Engineer: The target is a DUF5615 domain-containing protein from Actinomycetes, possibly just one domain of it: MTGTRRARLLLDEMLSGTIAARLRDHNLDVTAVVEEPALLSTPDEDLLAFATDQRRVLVTINIADFAPIANDWRRVGRTHHGLVYVANRTFPQDRSFVGAITNALVSLCASGAAPRPGTEVFLARLDGRTGRGAVKD

The starting binder is an antibody Fv: VH: QVQLVQSGAEVKKPGASVKVSCKAFGYTFTEYVMHWVRQAPGQGLEWVGHINPKFDATNYAQKFQGRVTMTRDTSISTAYMELSRLRSDDTAVYYCARHAEKSAALAIWGQGTMVTVSS VL: DIQMTQSPSSVSASVGDRVTIACRASESVFDNLNWYQQRPGKAPQLLIYAADKLASGVPSRFSGSGSGTDFTLTINSLQPEDFATYYCQQVINKRATFGGGTKLEIK

Structure prediction before any mutation:
Amino acid sequence: MTGTRRARLLLDEMLSGTIAARLRDHNLDVTAVVEEPALLSTPDEDLLAFATDQRRVLVTINIADFAPIANDWRRVGRTHHGLVYVANRTFPQDRSFVGAITNALVSLCASGAAPRPGTEVFLARLDGRTGRGAVKD
Amino acid sequence: QVQLVQSGAEVKKPGASVKVSCKAFGYTFTEYVMHWVRQAPGQGLEWVGHINPKFDATNYAQKFQGRVTMTRDTSISTAYMELSRLRSDDTAVYYCARHAEKSAALAIWGQGTMVTVSS
Amino acid sequence: DIQMTQSPSSVSASVGDRVTIACRASESVFDNLNWYQQRPGKAPQLLIYAADKLASGVPSRFSGSGSGTDFTLTINSLQPEDFATYYCQQVINKRATFGGGTKLEIK
Repeated sequence: MTGTRRARLLLDEMLSGTIAARLRDHNLDVTAVVEEPALLSTPDEDLLAFATDQRRVLVTINIADFAPIANDWRRVGRTHHGLVYVANRTFPQDRSFVGAITNALVSLCASGAAPRPGTEVFLARLDGRTGRGAVKD
Repeated sequence: QVQLVQSGAEVKKPGASVKVSCKAFGYTFTEYVMHWVRQAPGQGLEWVGHINPKFDATNYAQKFQGRVTMTRDTSISTAYMELSRLRSDDTAVYYCARHAEKSAALAIWGQGTMVTVSS
Repeated sequence: DIQMTQSPSSVSASVGDRVTIACRASESVFDNLNWYQQRPGKAPQLLIYAADKLASGVPSRFSGSGSGTDFTLTINSLQPEDFATYYCQQVINKRATFGGGTKLEIK
């Protein structure tokens, strides 16, 4: 049995520091933009570059902004360290949002399903439940 | 001690421009975003925009797009907000504000700069 | 643009009362919601960040709650220094919006 390092996460600034604190309670190495003055309001491409330099998987709700950047990097042969997309239809922004995201991210990292460098995944709920109908973002 | 010191009051005519400065003390200027917030007399707070001094990256409220420019001079730890084509309803106190150490909430505020636009 | 609606626009209360102020966002802001206090002639002061977290030095009689679109600020056992105007603010995706304010006046 070999020791494998768990994925290290960077939560983009739309994600709460409460999520980060709960993930750390599960022994995950997490940086949250909202807790880091130097990262707040960083342009999206520079944030992805920072995550990549730190070997962190970037977790974001802002799929519309990051997916085009990831596509552009792929076109020019530049590799990020992984992206996790949190879709509103899967994770409705209700009272259970923080808990649902936390549990899903813990499971993603524990199962070894975190994205490899250059790849992107959509975060799935643990209970198989999908969110309510589409919400315009 | 962390402090934001703004330039003095301005009186302008309609159609002119104003440039307000905000000098930062007691912290590394490039490591924190600087916000601009205004308040017309007797009215509520209104976010104008912000600048990330490290990247020279700006975001403006839609209402101010095309009329506001936010800049900075990192050599003197100073942020600037310039508002052009001034109207009488731009009369307000303009604040600079820095976010907290562990959140995007605005913890440190300048003293405010009164800008009066009158004919 | 996310719009923030505060209610009531003003409230009269006595020292010792419990006061609740509501803030509603036009779309979900998760817990990216801050509360500020502003006394007349002064710059605003941060009270609550991340919906329910007290800023440094803020008395425990202040509390925030809510997530998504509906938020409240509660002041338990109102003190004379609490008569001020209160603002909510969302900060999401590198933009911000303030609510219209709630003026708390002495009865």

Where do they meet?

Analyst: The heavy chain covers the target from Val34 to Asp46, including a loop from Leu40 to Pro43. The light chain reaches Ser41 and Asp44 there, along with patches around Met14, Ile61 and Gln93. Binder residues carry H: or L: for their chain, while target residues have no prefix. Numbering is sequential along each chain and follows no antibody scheme. All structures and binding outcomes here are predictions, unsupported by any experiment.

Engineer: Call the best design so far the reference, and build each variant on it. What does H:N52S do?

Analyst: Predicted binding is greatly reduced. H:Asn52, in CDR-H2, hydrogen bonds to the backbone of Leu40 and Ser41, and with serine the antibody has no reliable placement. Serine is polar too, but may be too short to reach that loop.

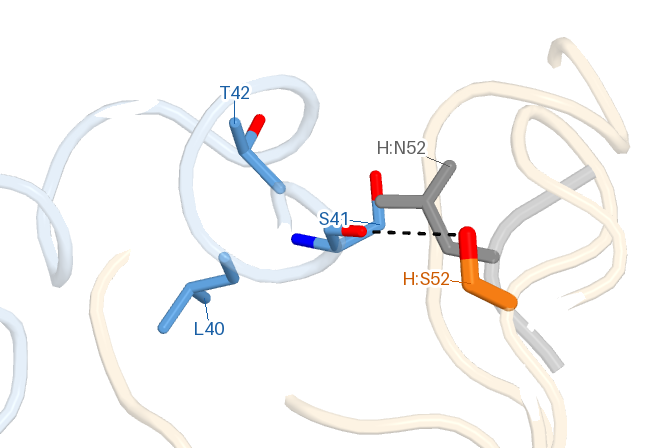
H:N52S beside Leu40, Ser41 and Thr42, with the old side chain gray, the new one orange and target residues blue. In every panel, a dashed line is a polar contact in that particular model; only those that persist from model to model count as bonds in the text.

Engineer: What about H:H99T, in CDR-H3?

Analyst: It comes out ahead in the prediction and becomes the reference. H:His99 rests against Pro37 and Leu40, whereas threonine keeps only Leu40. H:Ala104 now meets Leu40 as well, while H:Val33 and H:Asn52 lose their contacts with Ser41. The smaller residue may let CDR-H3 settle more comfortably around the leucine.

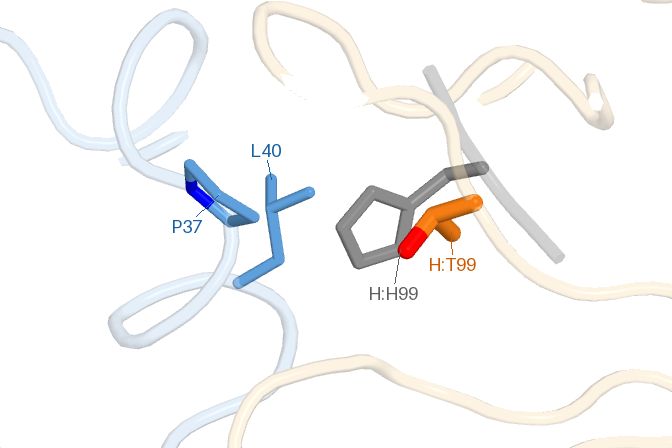
H:H99T with target residues Pro37 and Leu40.

Engineer: And H:S103G, further along that loop?

Analyst: Predicted binding is essentially unchanged, so serine stays. In the reference, H:Ser103 only grazes Val34 and Leu40, while glycine makes a main-chain hydrogen bond with the Val34 backbone. Such a bond needs no side chain, and the serine hydroxyl seems to contribute little.

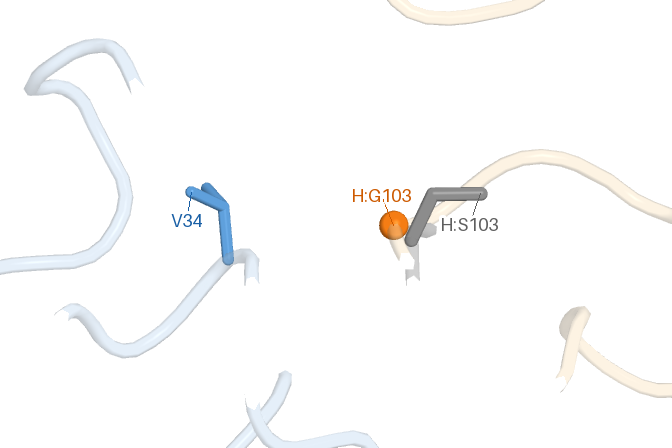
H:S103G next to target Val34.

Engineer: How does L:K94S fare?

Analyst: It is strongly disfavored by the calculation. L:Lys94, in CDR-L3, lies against Ser41 and forms a salt bridge with Asp44. Serine has neither the reach nor the positive charge for that pairing, which may be why no dependable binding mode emerges.

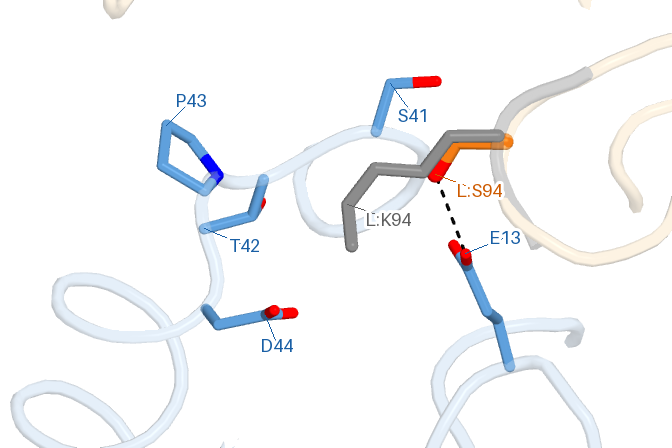
L:K94S near Glu13 and the target stretch from Ser41 to Asp44.

Engineer: What happens with H:N52L + L:I92V?

Analyst: The pair is far inferior by the score. In the reference, H:Asn52 bonds to the Leu40 backbone and L:Ile92, in CDR-L3, touches Met14. The variant's contacts are too uncertain to describe. Leucine's side chain cannot hydrogen bond, and valine offers less nonpolar surface, but the loss cannot be assigned to either mutation alone.

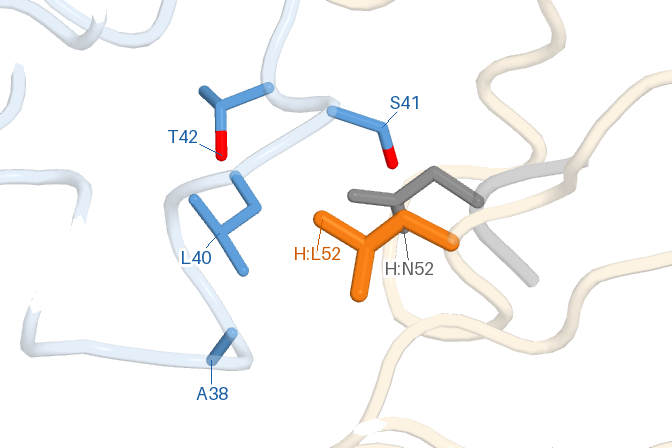
The H:N52L mutation with Ala38, Leu40, Ser41 and Thr42.

Engineer: Back in CDR-H3, what does H:A104K give?

Analyst: It comes out about level in the prediction and is not kept. Alanine touches only Leu40. Lysine retains that contact, extends along Val34 and Glu13, and hydrogen bonds to the Glu13 backbone. The cost of confining a flexible, charged side chain may offset those additions.

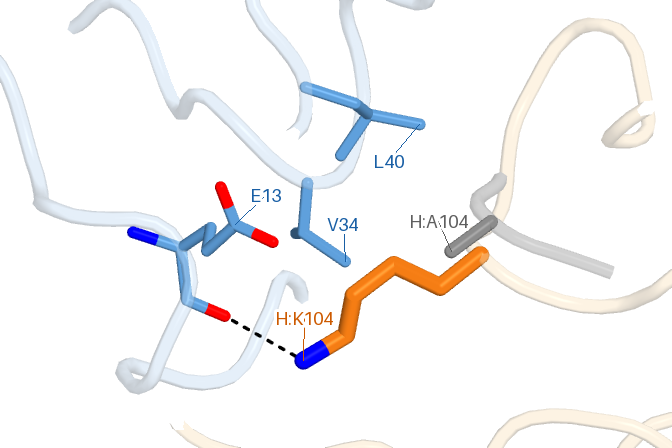
H:A104K among Glu13, Val34 and Leu40.

Engineer: And H:H50W, in CDR-H2?

Analyst: The modelled interaction gets much weaker. H:His50 hydrogen bonds to Ser41, and the tryptophan variant cannot be positioned with confidence. The larger ring probably crowds this spot and fails to reproduce histidine's bonding geometry.

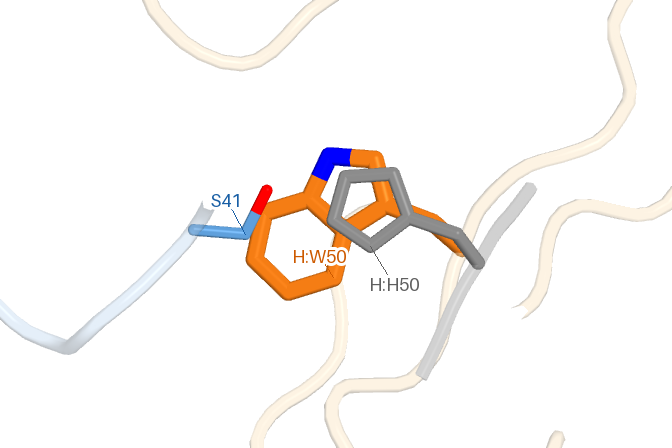
H:H50W beside target Ser41.

Engineer: What is the effect of H:K102G?

Analyst: Predicted binding is reduced, so lysine stays. H:Lys102, in CDR-H3, only brushes Val34 and Glu35, and glycine brushes those and Pro37. The variant even gains hydrogen bonds, from H:Ser103 to the Val34 backbone and from L:Lys94 to the Thr42 backbone. The contacts do not explain this loss.

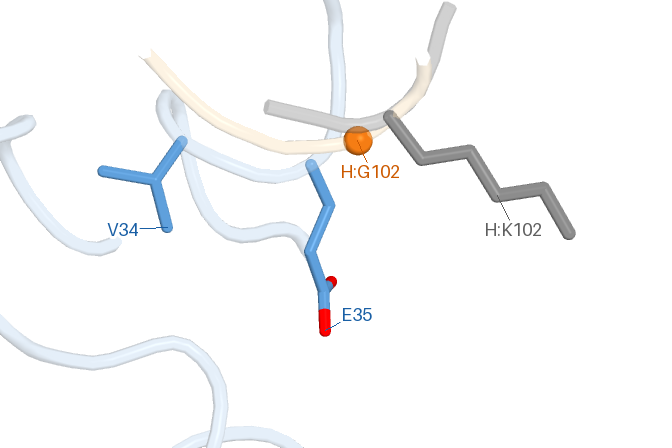
H:K102G with Val34 and Glu35.

Engineer: How does L:K94E compare?

Analyst: It falls far behind in the prediction, with no trustworthy bound arrangement. The lysine that touches Ser41 and pairs with Asp44 gives way to a negative side chain, which would be expected to repel the aspartate. As with serine, the salt bridge is no longer possible.

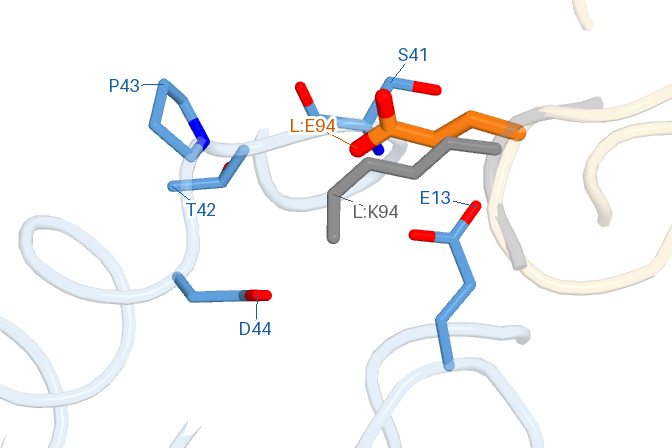
L:K94E laid onto the reference's pose, with Glu13 and Ser41 through Asp44.

Engineer: What about H:E31I, in CDR-H1?

Analyst: The calculation has no real preference, and glutamate remains. H:Glu31 makes only glancing contact with Pro37 and Ala38 in the reference. Isoleucine sits against both, and its main chain hydrogen bonds to that of Ala38. Since such different side chains fare alike, the position appears tolerant.

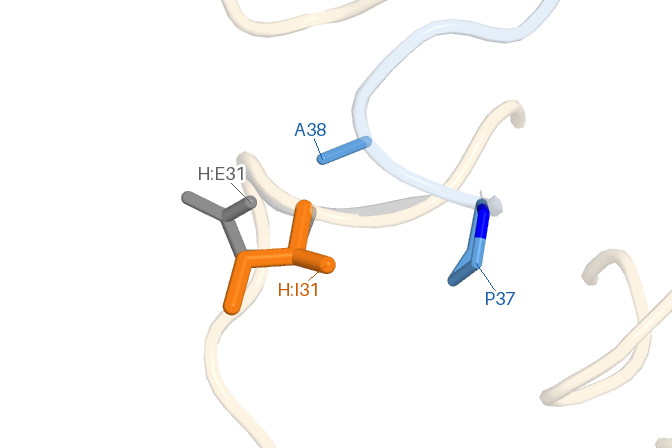
H:E31I alongside Pro37 and Ala38.

Engineer: And L:K94V?

Analyst: Predicted binding drops sharply, and the complex has no well-defined pose. Valine is short and nonpolar, so it cannot replace lysine's link to Asp44, whatever it might offer Ser41. Small polar, acidic and hydrophobic replacements all lose heavily, which points to a need for a long, positive side chain.

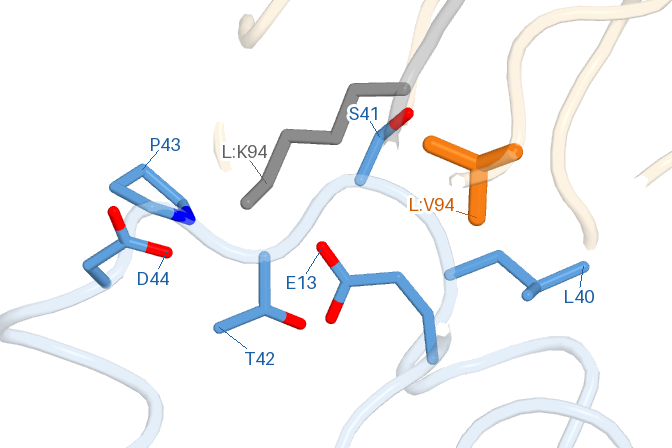
L:K94V with Glu13 and the target stretch from Leu40 to Asp44.

Engineer: What does H:A57T do?

Analyst: It is heavily disfavored by the calculation. H:Ala57, in CDR-H2, fits against Pro43, while threonine only skims Pro43 and Ser41. H:His50 loses its hydrogen bond to Ser41, although H:Ser103 gains a backbone bond with Val34. The branched side chain plausibly pushes CDR-H2 out of its close fit with the target loop.

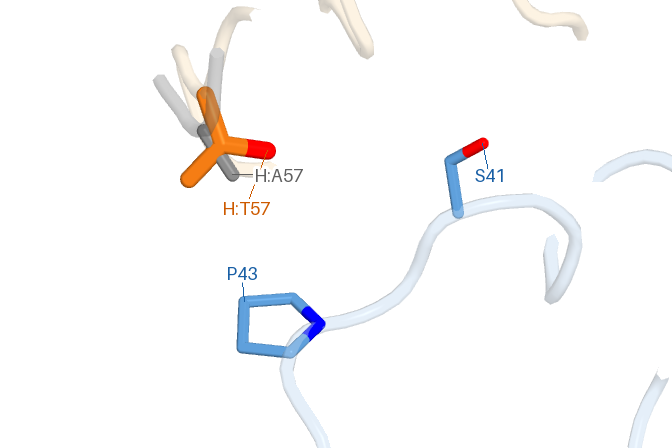
H:A57T near Ser41 and Pro43.

Engineer: Turning to CDR-L1, how does L:F30I fare?

Analyst: Predicted binding is improved, and this variant, which also carries H:H99T, is the new reference. L:Phe30 contacts Met14, Ile61, Gln93 and Phe97, while isoleucine keeps just Gln93 and Phe97. A more compact hydrophobic residue may fit with less strain, but the contacts alone do not account for the gain.

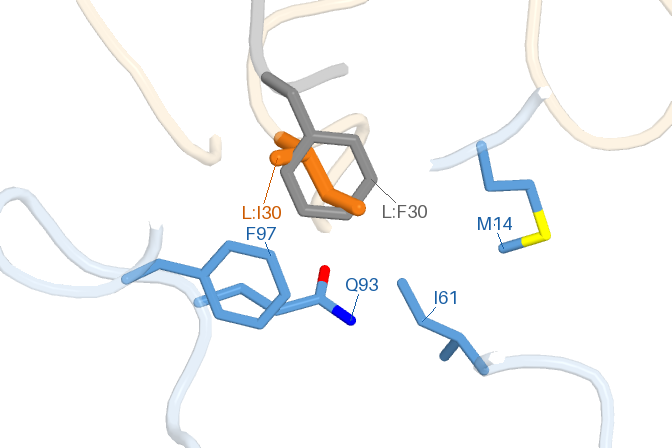
L:F30I among Met14, Ile61, Gln93 and Phe97.

Engineer: And H:Y32F?

Analyst: The modelled interaction stays about the same, so tyrosine is retained. Either ring at this CDR-H1 position leans on Pro37. Aromatic faces pair well with proline, and the hydroxyl appears dispensable.

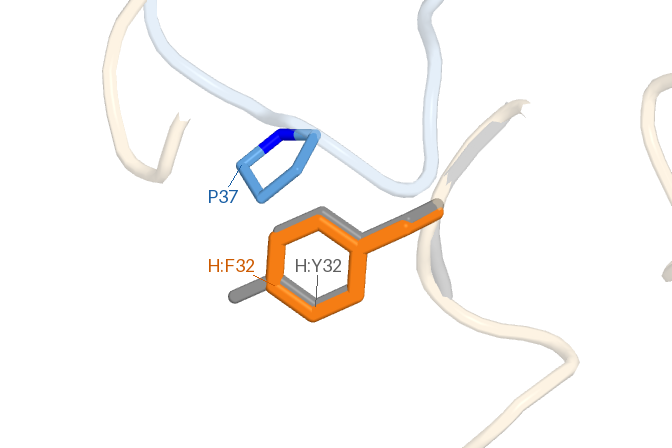
H:Y32F beside target Pro37.

Engineer: What happens with L:S28D?

Analyst: It is much inferior by the score. L:Ser28, in CDR-L1, both touches Gln93 and hydrogen bonds to it. Aspartate stays in contact but loses the bond. Serine's hydroxyl can donate a hydrogen bond, which a carboxylate cannot, and an unpaired charge here may add a further penalty.

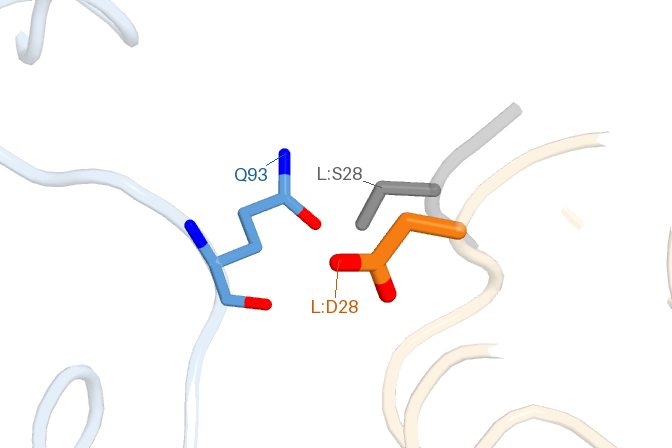
L:S28D next to target Gln93.

Engineer: How about H:S103G + H:A104K?

Analyst: The combination is favored by the calculation and becomes the reference. H:Gly103 keeps the backbone bond to Val34 that serine makes in the preceding reference. H:Lys104 preserves alanine's contact with Leu40, adds Val34 and Glu13, and bonds to the Glu13 backbone. Each mutation alone is neutral in the prediction, so glycine's flexibility may help the lysine settle. However, those single variants lack L:F30I, so the background could also matter.

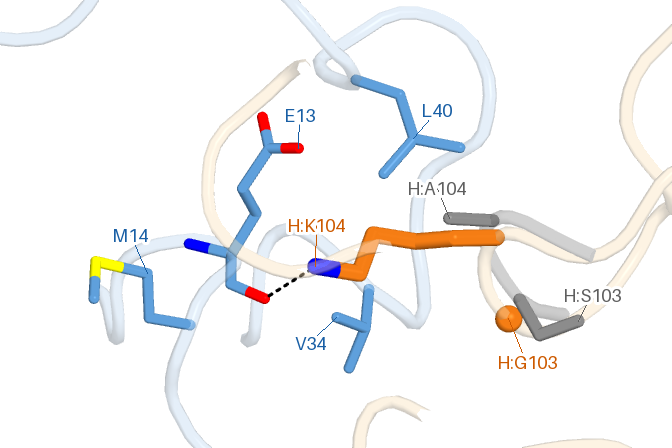
H:S103G + H:A104K with Glu13, Met14, Val34 and Leu40.

Engineer: Which design ranks highest overall?

Analyst: The one carrying H:H99T + H:S103G + H:A104K + L:F30I. It comes out far ahead of the start in the prediction, with a confidently modelled interface. Its sequence is: VH: QVQLVQSGAEVKKPGASVKVSCKAFGYTFTEYVMHWVRQAPGQGLEWVGHINPKFDATNYAQKFQGRVTMTRDTSISTAYMELSRLRSDDTAVYYCARTAEKGKALAIWGQGTMVTVSS VL: DIQMTQSPSSVSASVGDRVTIACRASESVIDNLNWYQQRPGKAPQLLIYAADKLASGVPSRFSGSGSGTDFTLTINSLQPEDFATYYCQQVINKRATFGGGTKLEIK

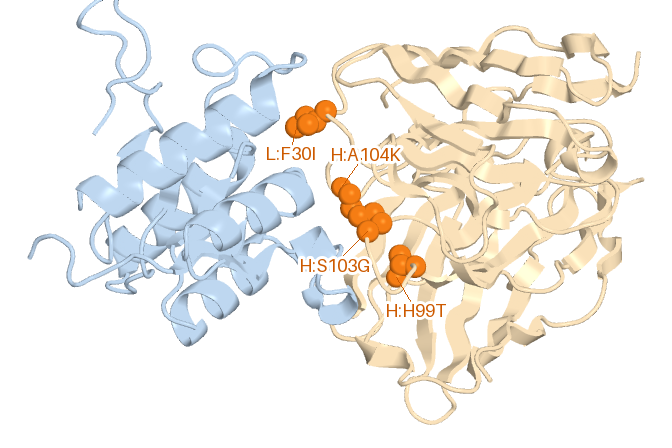
The whole final complex, with the target pale blue, the binder pale orange and side chains that differ from the start as orange spheres.

Engineer: What does this target want from a binder?

Analyst: The predictions favor a precise fit along Leu40 to Asp44. That means a long, positive L:Lys94 opposite Asp44, hydrogen bonds from H:His50 to Ser41 and from H:Asn52 to the Leu40 backbone, and a small H:Ala57 against Pro43. H:Phe55 also covers this region, though no variant tests it.

In CDR-H3, they favor a compact H:Thr99 beside Leu40, with H:Gly103 and H:Lys104 together engaging Val34 and Glu13. Near Gln93 and Phe97, they prefer the hydroxyl of L:Ser28 and the aliphatic L:Ile30. H:Glu31 and H:Tyr32 tolerate the replacements tried.

The calculations argue against removing or reversing the charge of L:Lys94, shortening H:Asn52, enlarging H:His50 or H:Ala57, making L:Ser28 acidic, or replacing H:Lys102 with glycine. Extra contacts alone are a poor guide here: predicted binding seems to depend more on keeping the polar pairings intact and matching each side chain to the space available.